The target was alpha-tocopherol transfer protein-like, from Calliphoridae.

Target sequence: MSYIKALPLVLQKVAELELAEVPHRIPEDLKALRTWIEQQPHLNARLEQQFLIQYLRGCKYSLEKAKTKLDLFFTLKSKFPDLFNVTDINETRFRKIYNNGFGLALPRPLNEHGPRIFFLTFEGDIGKGLFDIEDLFRVVNAMHEILIVDDPYAGINGIVYILDMKNISLNMASKFTPSFLRKIVQFYEKSLPLRIKACHMLNTPGYFHSVLSILMPLLTEKLRQRMFIYGQNYADDLEKNIPKKYLPNYLGGTNGDREQLIKNFEEKWLEYADYFKQNENYGTEELLRPGKPIDFDNMYGLGGSFRKLDVD

Starting minibinder sequence: DEDEDLQERKVAKLKRVFAKLFKDLYDAKRRDPGAKSDEEFEEDLAALRRLFKNWWDYLTSDAFLNSLR

In silico complex, binder last:
């Protein structure tokens, strides 16, 4: 069994005051979640304490919400393994795509002790649509798995997203299908234990804003209220939510140089290589899932055949 | 019913949005034929058609109606 990393004092206070963490109850709360996992015949989940505690924290110690999110997390990994179930971060294609810098975790949290800022960019070959969108997101999804266990600011305070849409082509925009977007929203909003605090889309072309007006009603009310869409003159409006110094350097801030951030995260890929290899062992066996009740009117036949289970 | 009326309003909005986007693309080509090569224009047109088709197929699907419930 793994250990639980100590939080910085400022984050421990937030965990207790805002997330309902009670330190002396943590062993009991972890045991409850672990016991439930072990009772689910379909579910092969991670049991490391650092992983499980983040599901409790991300769900504000609602055990039922943690169960639901954790189940969906492993269900999505089994249903869409190419997109969500990274196992080999040393694969040449994975690293090549990572080095294009599509997604970056910024080193300073918002207002020094707030949410982690995660930055996405569509500059260059990415914006031209030269990469498969699932390959790009496969890398970003893996980066978020590291944040679950490694980053207390993301874990305790959630994530603020900045998406720089500058120079996105129609070709790249056309890859954001409804089916793809639904998978991404399910993963990030419904399965990850990392709360979405805001999403700021910068330099959004007029045509893309028009398409997004159709998409917005498909989001939960909570997520809709956290989406902010800006044109090319975003600076004064964005400053109200994200002071300029917390932006990355190429947006005029001081919160990280892109090339240096790409290089620095390499240490995390090396540190977490075994974590990703272990993803081979986790997921769901959907044929074993409980949750279709026995239909007592049709016990001996029809819609859901009942058997004594020799394969429990 | 209310779900079918909402679907109809979304479909109508989709048509208006993309009719304008297609018109703007053709108008830009007519206004300045040298700004983009014919190949670049055809690529943009194909991308816009895919974008329209993907969202049309979704908004007219049972999956969309079920998401309203």
């Amino acid at each position: 069994m793994s250990y639980i990393k100590a939080l910085p004092l400022v984050l421990q206070k937030v965990a207790e005051l805002e997330l309902a963490e009670v330190p002396h109850r943590i062993p009991e709360d972890l045991k409850a979640l672990r016991t439930w996992i072990e009772q689910q015949p379909h579910l092969n989940a991670r049991l490391e304490q650092q992983f499980l505690i983040q599901y409790l924290r991300g769900c504000k110690y609602s055990l039922e919400k943690a169960k639901t999110k954790l189940d969906l997390f492993f269900t999505l990994k089994s249903k869409f393994p190419d997109l969500f179930n990274v196992t080999d971060i040393n694969e040449t294609r994975f690293r090549k795509i990572y080095n294009n810098g599509f997604g970056l975790a910024l080193p300073r949290p918002l207002n020094e002790h707030g949410p982690r800022i995660f930055f996405l960019t569509f500059e260059g070959d990415i914006g031209k649509g030269l990469f498969d969108i699932e390959d790009l997101f496969r890398v970003v999804n893996a980066m978020h798995e590291i944040l679950i266990v490694d980053d207390p600011y993301a874990g305790i305070n959630g994530i603020v997203y900045i998406l720089d849409m500058k120079n996105i082509s129609l070709n790249m925009a056309s890859k954001f299908t409804p089916s793809f977007l639904r998978k991404i929203v399910q993963f990030y909003e419904k399965s990850l234990p990392l709360r979405i605090k805001a999403c700021h889309m910068l330099n959004t072309p007029g045509y893309f804003h028009s398409v997004l007006s159709i998409l917005m009603p498909l989001l939960t009310e909570k997520l809709r209220q956290r989406m902010f869409i800006y044109g090319q003159n975003y600076a004064d409006d964005l400053e109200k939510n994200i002071p300029k110094k917390y932006l990355p350097n190429y947006l005029g801030g001081t919160n990280g140089d892109r090339e240096q951030l790409i290089k620095n995260f390499e240490e995390k890929w090396l540190e977490y290589a075994d974590y990703f290899k272990q993803n081979e062992n986790y997921g769901t066996e959907e044929l074993l899932r409980p949750g279709k009740p026995i239909d007592f009117d049709n016990m001996y036949g029809l819609g859901g055949s009942f058997r004594k289970l020799d394969v429990d | 019913d209310e779900d079918e009326d909402l679907q109809e309003r979304k479909v109508a909005k989709l048509k208006r949005v993309f009719a304008k986007l297609f018109k703007d693309l053709y108008d830009a080509k007519r206004r300045d034929p040298g700004a983009k090569s014919d190949e670049e224009f055809e690529e943009d047109l194909a991308a816009l058609r895919r974008l329209f088709k993907n969202w049309w197929d979704y908004l007219t699907s049972d999956a969309f109606l079920n998401s309203l419930r």

All structures and binding outcomes here were predicted by a model, not measured.

The model said Leu48Gln/Leu51Ala greatly weakened the interface relative to the starting design, which remained the reference. In the binder's second helix, Leu51 had rested against target Ser174 and Val211, while Leu48 grazed target Leu170. The mutant could not be placed reliably. Loss of hydrophobic surface was a plausible cause, though neither mutation was tested alone.

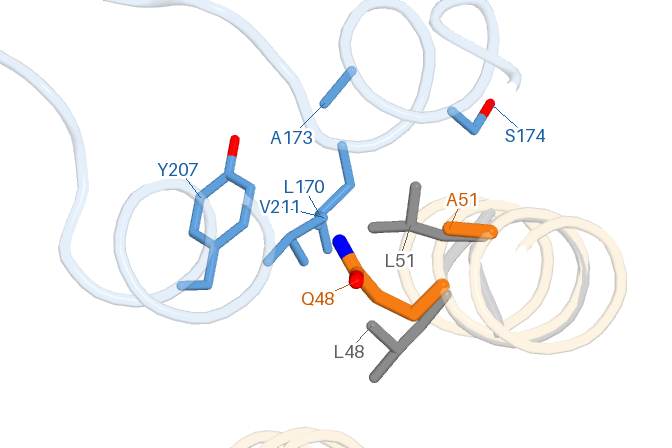
Leu48Gln/Leu51Ala laid onto the earlier pose, with old side chains gray, new ones orange, and target residues including Leu170, Ser174 and Val211 blue. In every panel, a dashed line is a polar contact in that particular model; some don't hold up in repeat predictions, and the text doesn't count them.

Predicted binding after Leu6Phe improved, and this design became the reference. Leu6, in the first helix, had no stable partner, whereas phenylalanine reached target Leu218. The larger ring probably covered hydrophobic surface that leucine could not, although binder Tyr58 gave up its own contact with Leu218.

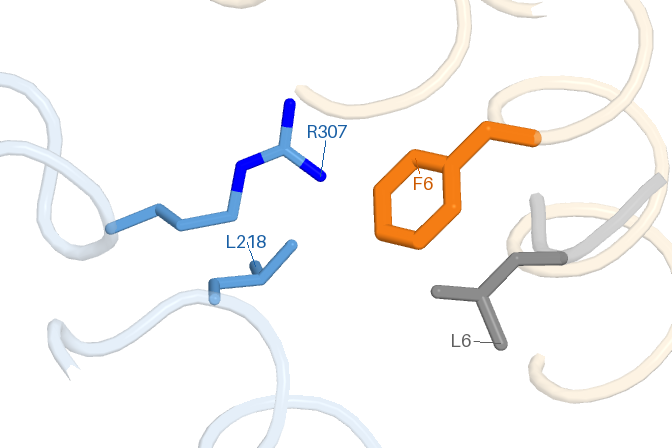
Leu6Phe with target Leu218 and Arg307.

For Arg50Asn/Leu51His, the model expected binding to fall steeply. Arg50 had hydrogen-bonded to target Asn171 and Ser174, and the shorter asparagine held neither. His51 stayed against target Ser174 but lacked leucine's contact with Val211. A polar ring may have suited that partly hydrophobic site poorly, but the two effects could not be separated.

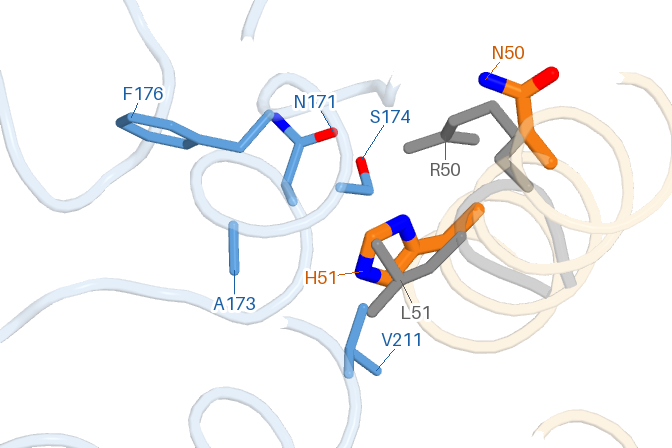
Arg50Asn/Leu51His with target Asn171, Ser174 and Val211.

The model estimated that Trp55Val greatly diminished binding. This second-helix tryptophan had spanned target Pro178, Leu181, Leu215 and Phe306. Valine kept only Leu215, and the binder shifted. Since valine is also hydrophobic, this single mutation suggested that the patch needed a broad side chain as well as a nonpolar one.

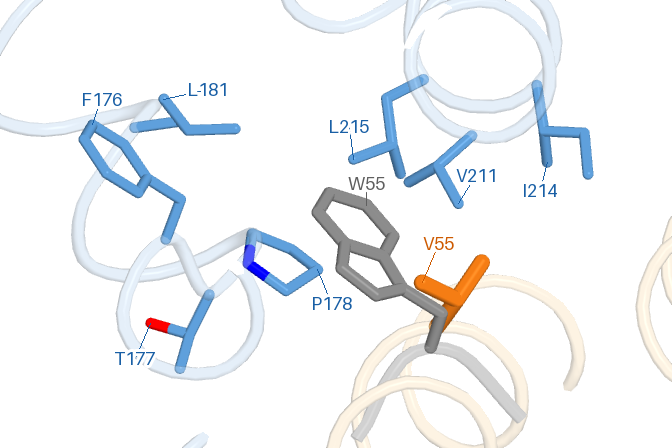
Trp55Val with target Pro178, Leu181 and Leu215.

According to the model, Phe52Tyr left the interface essentially intact, and it was not carried forward. Neither ring engaged the target consistently from this second-helix position, which probably explained why an added hydroxyl mattered little.

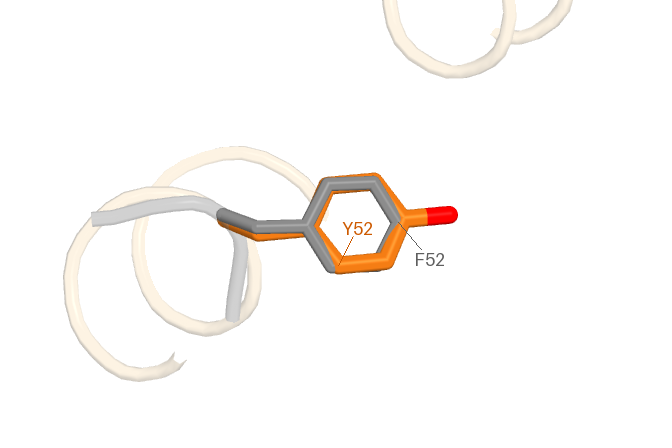
Phe52Tyr, with no target residue close enough to draw.

After Ala47Thr/Arg50Lys, predicted binding was sharply reduced. Ala47 had sat against target Leu170, near Arg50's hydrogen bonds to target Asn171 and Ser174. No dependable pose emerged, so the cause stayed uncertain. Branched threonine might have crowded Leu170, or lysine might have substituted poorly for arginine.

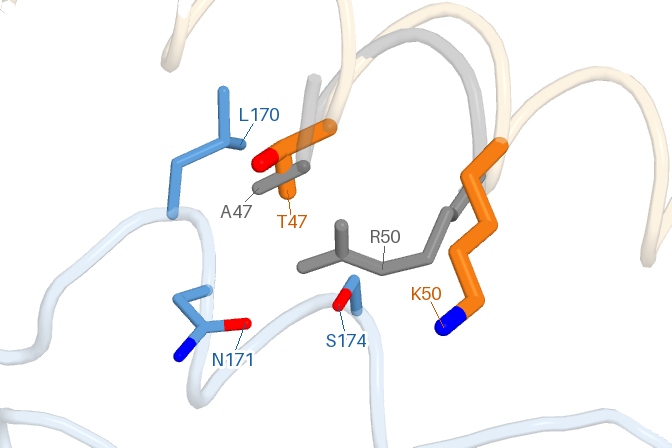
Ala47Thr/Arg50Lys with target Leu170, Asn171 and Ser174.

For Val17Ile/Arg69Trp, the model expected binding to hold, and the reference stayed. Ile17 kept valine's contacts with target Ser210 and Ile214. At the binder's tail, Arg69 had made a backbone hydrogen bond to target Lys308. In a shifted pose, Trp69 lay among target Pro178, Leu181, Arg182, Val185, Leu215, Leu218 and Leu219, its backbone hydrogen-bonded to that of Leu218. The contacts did not explain why so much new packing brought no gain.

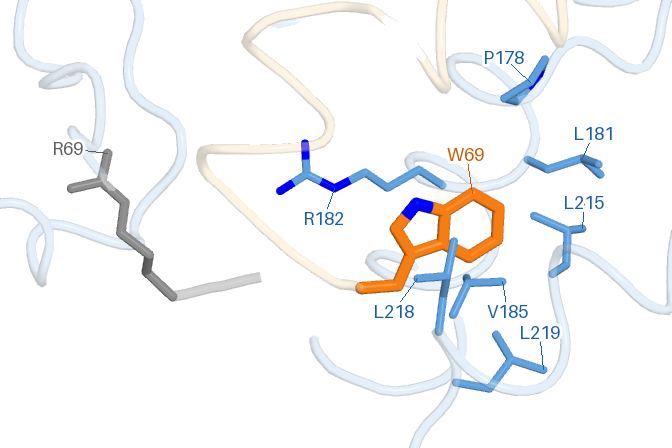
Arg69Trp, with the old binder laid onto the new pose, among target residues including Leu181, Val185, Leu215 and Leu218.

By the model's estimate, Phe6Tyr/Tyr58Asp/Phe64Tyr severely diminished binding. Phe6 and third-helix Phe64 had both touched target Leu218, and neither tyrosine did so once the binder moved. Their hydroxyls may have been unwelcome beside a leucine. Asp58 retained the contact with target Pro178 and added a salt bridge to Arg182, which evidently did not offset the losses.

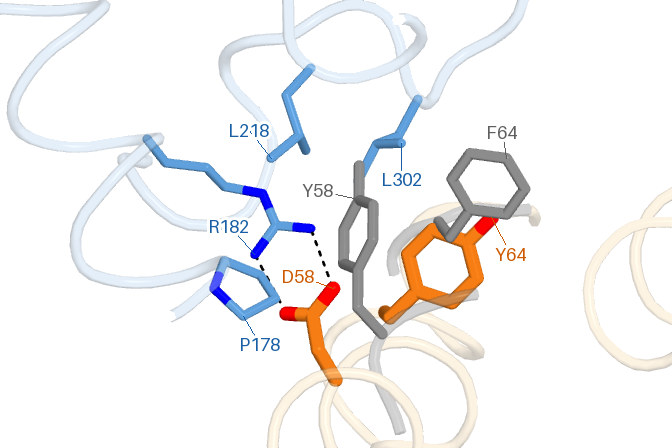
Tyr58Asp/Phe64Tyr with target Pro178, Arg182, Leu218 and Leu302.

The model said Asp3Ala/Trp56Tyr strengthened the interface, and both mutations joined Phe6 in the reference. Neither position had a lasting target contact before or after, and binder Asn54 lost its hold on target Thr177, so the contacts did not explain the gain. An effect on the binder's own fold was possible.

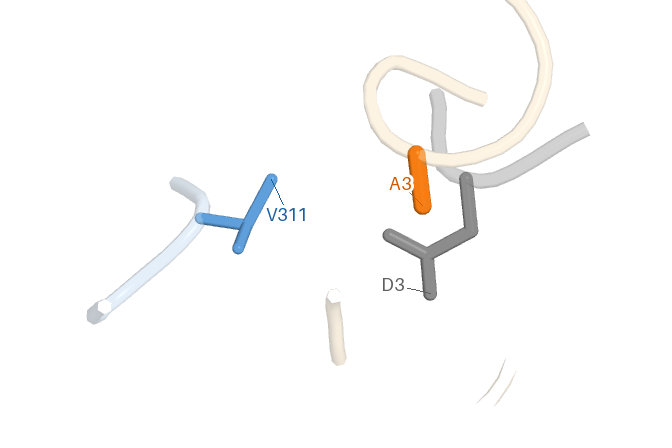
Asp3Ala with target Val311.

Computed binding after Asp44Thr/Phe64Leu/Ser67Glu was much reduced. Asp44 had leaned on target Leu170, which threonine only brushed. In the third helix, Leu64 traded phenylalanine's contact with target Leu218 for a glancing one with Leu302, and Glu67 left target Ser305 to skim Gly304. Looser packing at any of these sites could have contributed.

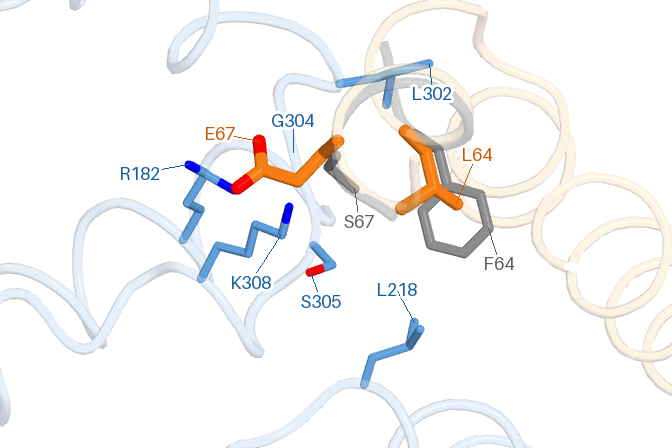
Phe64Leu/Ser67Glu with target Leu218, Leu302, Gly304 and Ser305.

For Glu2Tyr/Val17Ser, the model expected binding to fall. Position 2 had no regular partner in either form. Val17, in the first helix, had covered target Ser210 and Ile214, while serine, in a shifted pose, only hydrogen-bonded to Ser210. That bond probably repaid little of the lost nonpolar contact, since water can satisfy a hydroxyl too.

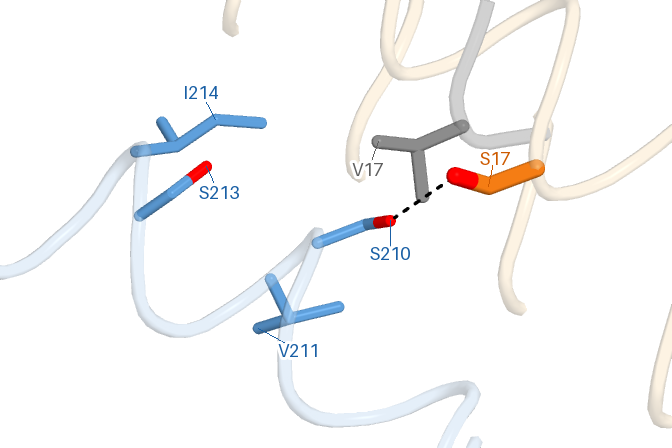
Val17Ser with target Ser210 and Ile214.

The model estimated that Leu48Ile/Asn54Ser diminished binding. Both second-helix positions had been at the margin of the interface, and now Ile48 met target Leu170 more fully and Ser54 settled against target Thr177. However, the binder moved and its Val17 lost target Ile214, so closer local contacts may have cost a better fit elsewhere.

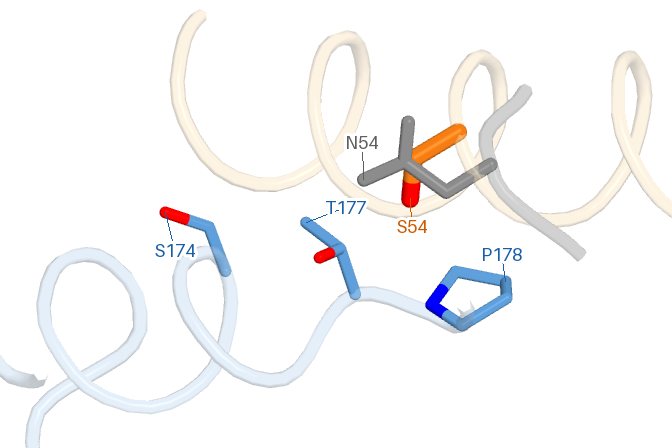
Asn54Ser with target Ser174, Thr177 and Pro178.

In the model, Tyr58Pro weakened the interface drastically. Proline still touched target Pro178, as tyrosine had, but the pose changed, parting binder Arg50 from target Ser174 and binder Val17 from target Ile214. Proline lacks the amide hydrogen used in helical bonding, so it probably distorted the second helix.

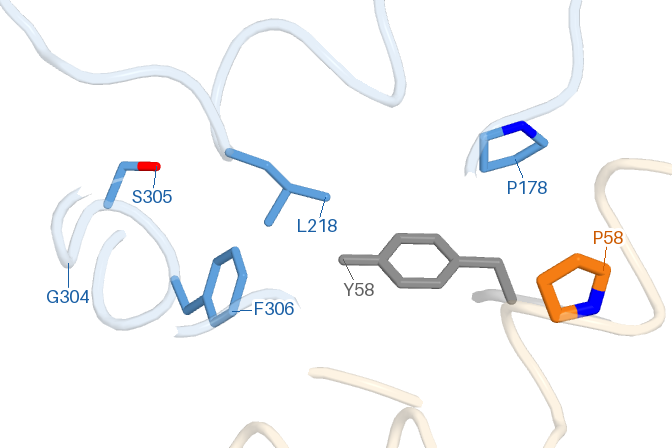
Tyr58Pro with target Pro178, Leu218 and Phe306.

Predicted binding after Lys10Ile/Lys15Glu/Leu51Met improved, and all three entered the reference. Lys10 had merely grazed target Pro217, whereas isoleucine lay against Val311. Leu51 had contacted only target Ser174 in the preceding reference, and the longer, flexible methionine also reached Ala173 and Val211. Position 15 stayed out of the interface. As the pose shifted, binder Glu2 formed a salt bridge with target Arg307, and binder Phe6 gained target Leu218 and Phe306. Better hydrophobic coverage was a likely cause, but no single mutation could be credited.

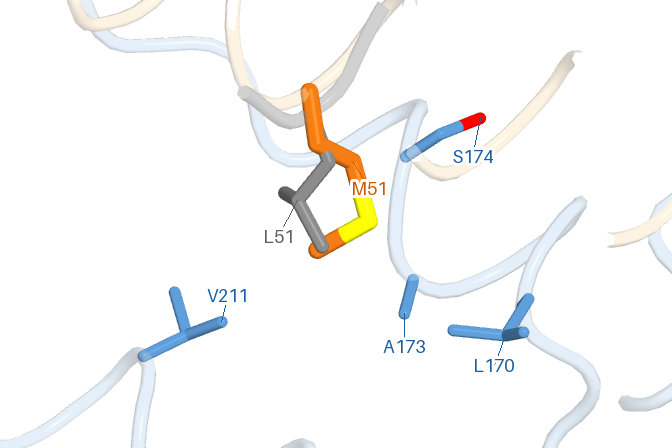
Leu51Met with target Ala173, Ser174 and Val211.

For Arg50Leu, the model expected binding to hold, and arginine was retained. Leucine gave up the hydrogen bonds to target Asn171 and Ser174 and scarcely reached the latter. Those bonds thus seemed dispensable, at least beside Met51, hinting that the earlier losses involving position 50 owed more to Leu51His and Ala47Thr.

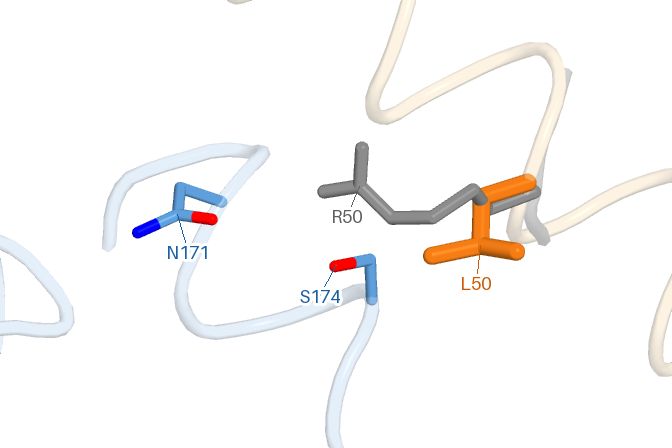
Arg50Leu with target Asn171 and Ser174.

The model estimated that Arg30Lys/Arg31Lys/Ala63Glu did not appreciably change binding, so the reference stood. Positions 30 and 31 stayed clear of the target. Ala63 had lightly touched target Asp297 and Asn298. Glutamate formed a salt bridge with target Arg182 but also pressed against negatively charged Asp297, so attraction and repulsion may have cancelled.

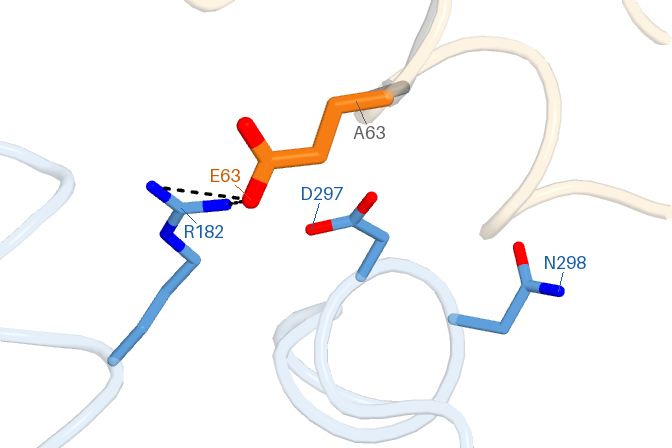
Ala63Glu with target Arg182, Asp297 and Asn298.

The best design overall carried Asp3Ala/Leu6Phe/Lys10Ile/Lys15Glu/Leu51Met/Trp56Tyr. It was predicted to bind far better than the start, with a confidently modelled interface.

Final sequence: DEAEDFQERIVAKLERVFAKLFKDLYDAKRRDPGAKSDEEFEEDLAALRRMFKNWYDYLTSDAFLNSLR

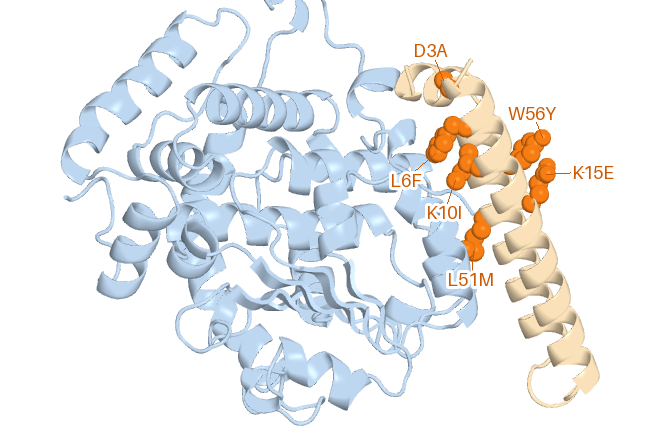
The final complex, with the target pale blue, the binder pale orange, and side chains that differ from the start as orange spheres.

The predictions favored a binder that covered the target's hydrophobic helical surface. The clearest single-mutation evidence supported a broad tryptophan at binder position 55, against target Pro178 and Leu181, and phenylalanine at 6, against Leu218. Combined mutations suggested phenylalanine at 64 for target Leu218, valine or isoleucine at 17 for Ile214, methionine at 51 for Ala173 and Val211, isoleucine at 10 for Val311, and a small alanine at 47 beside Leu170.

The predictions disfavored shrinking binder position 55, replacing Tyr58 with proline and, less certainly, adding polar groups at 6, 17, 51 or 64. Hydrogen bonds from Arg50 appeared optional, and new salt bridges to target Arg182 came with no net gain. What this target seemed to want most was well-fitted nonpolar side chains on intact helices.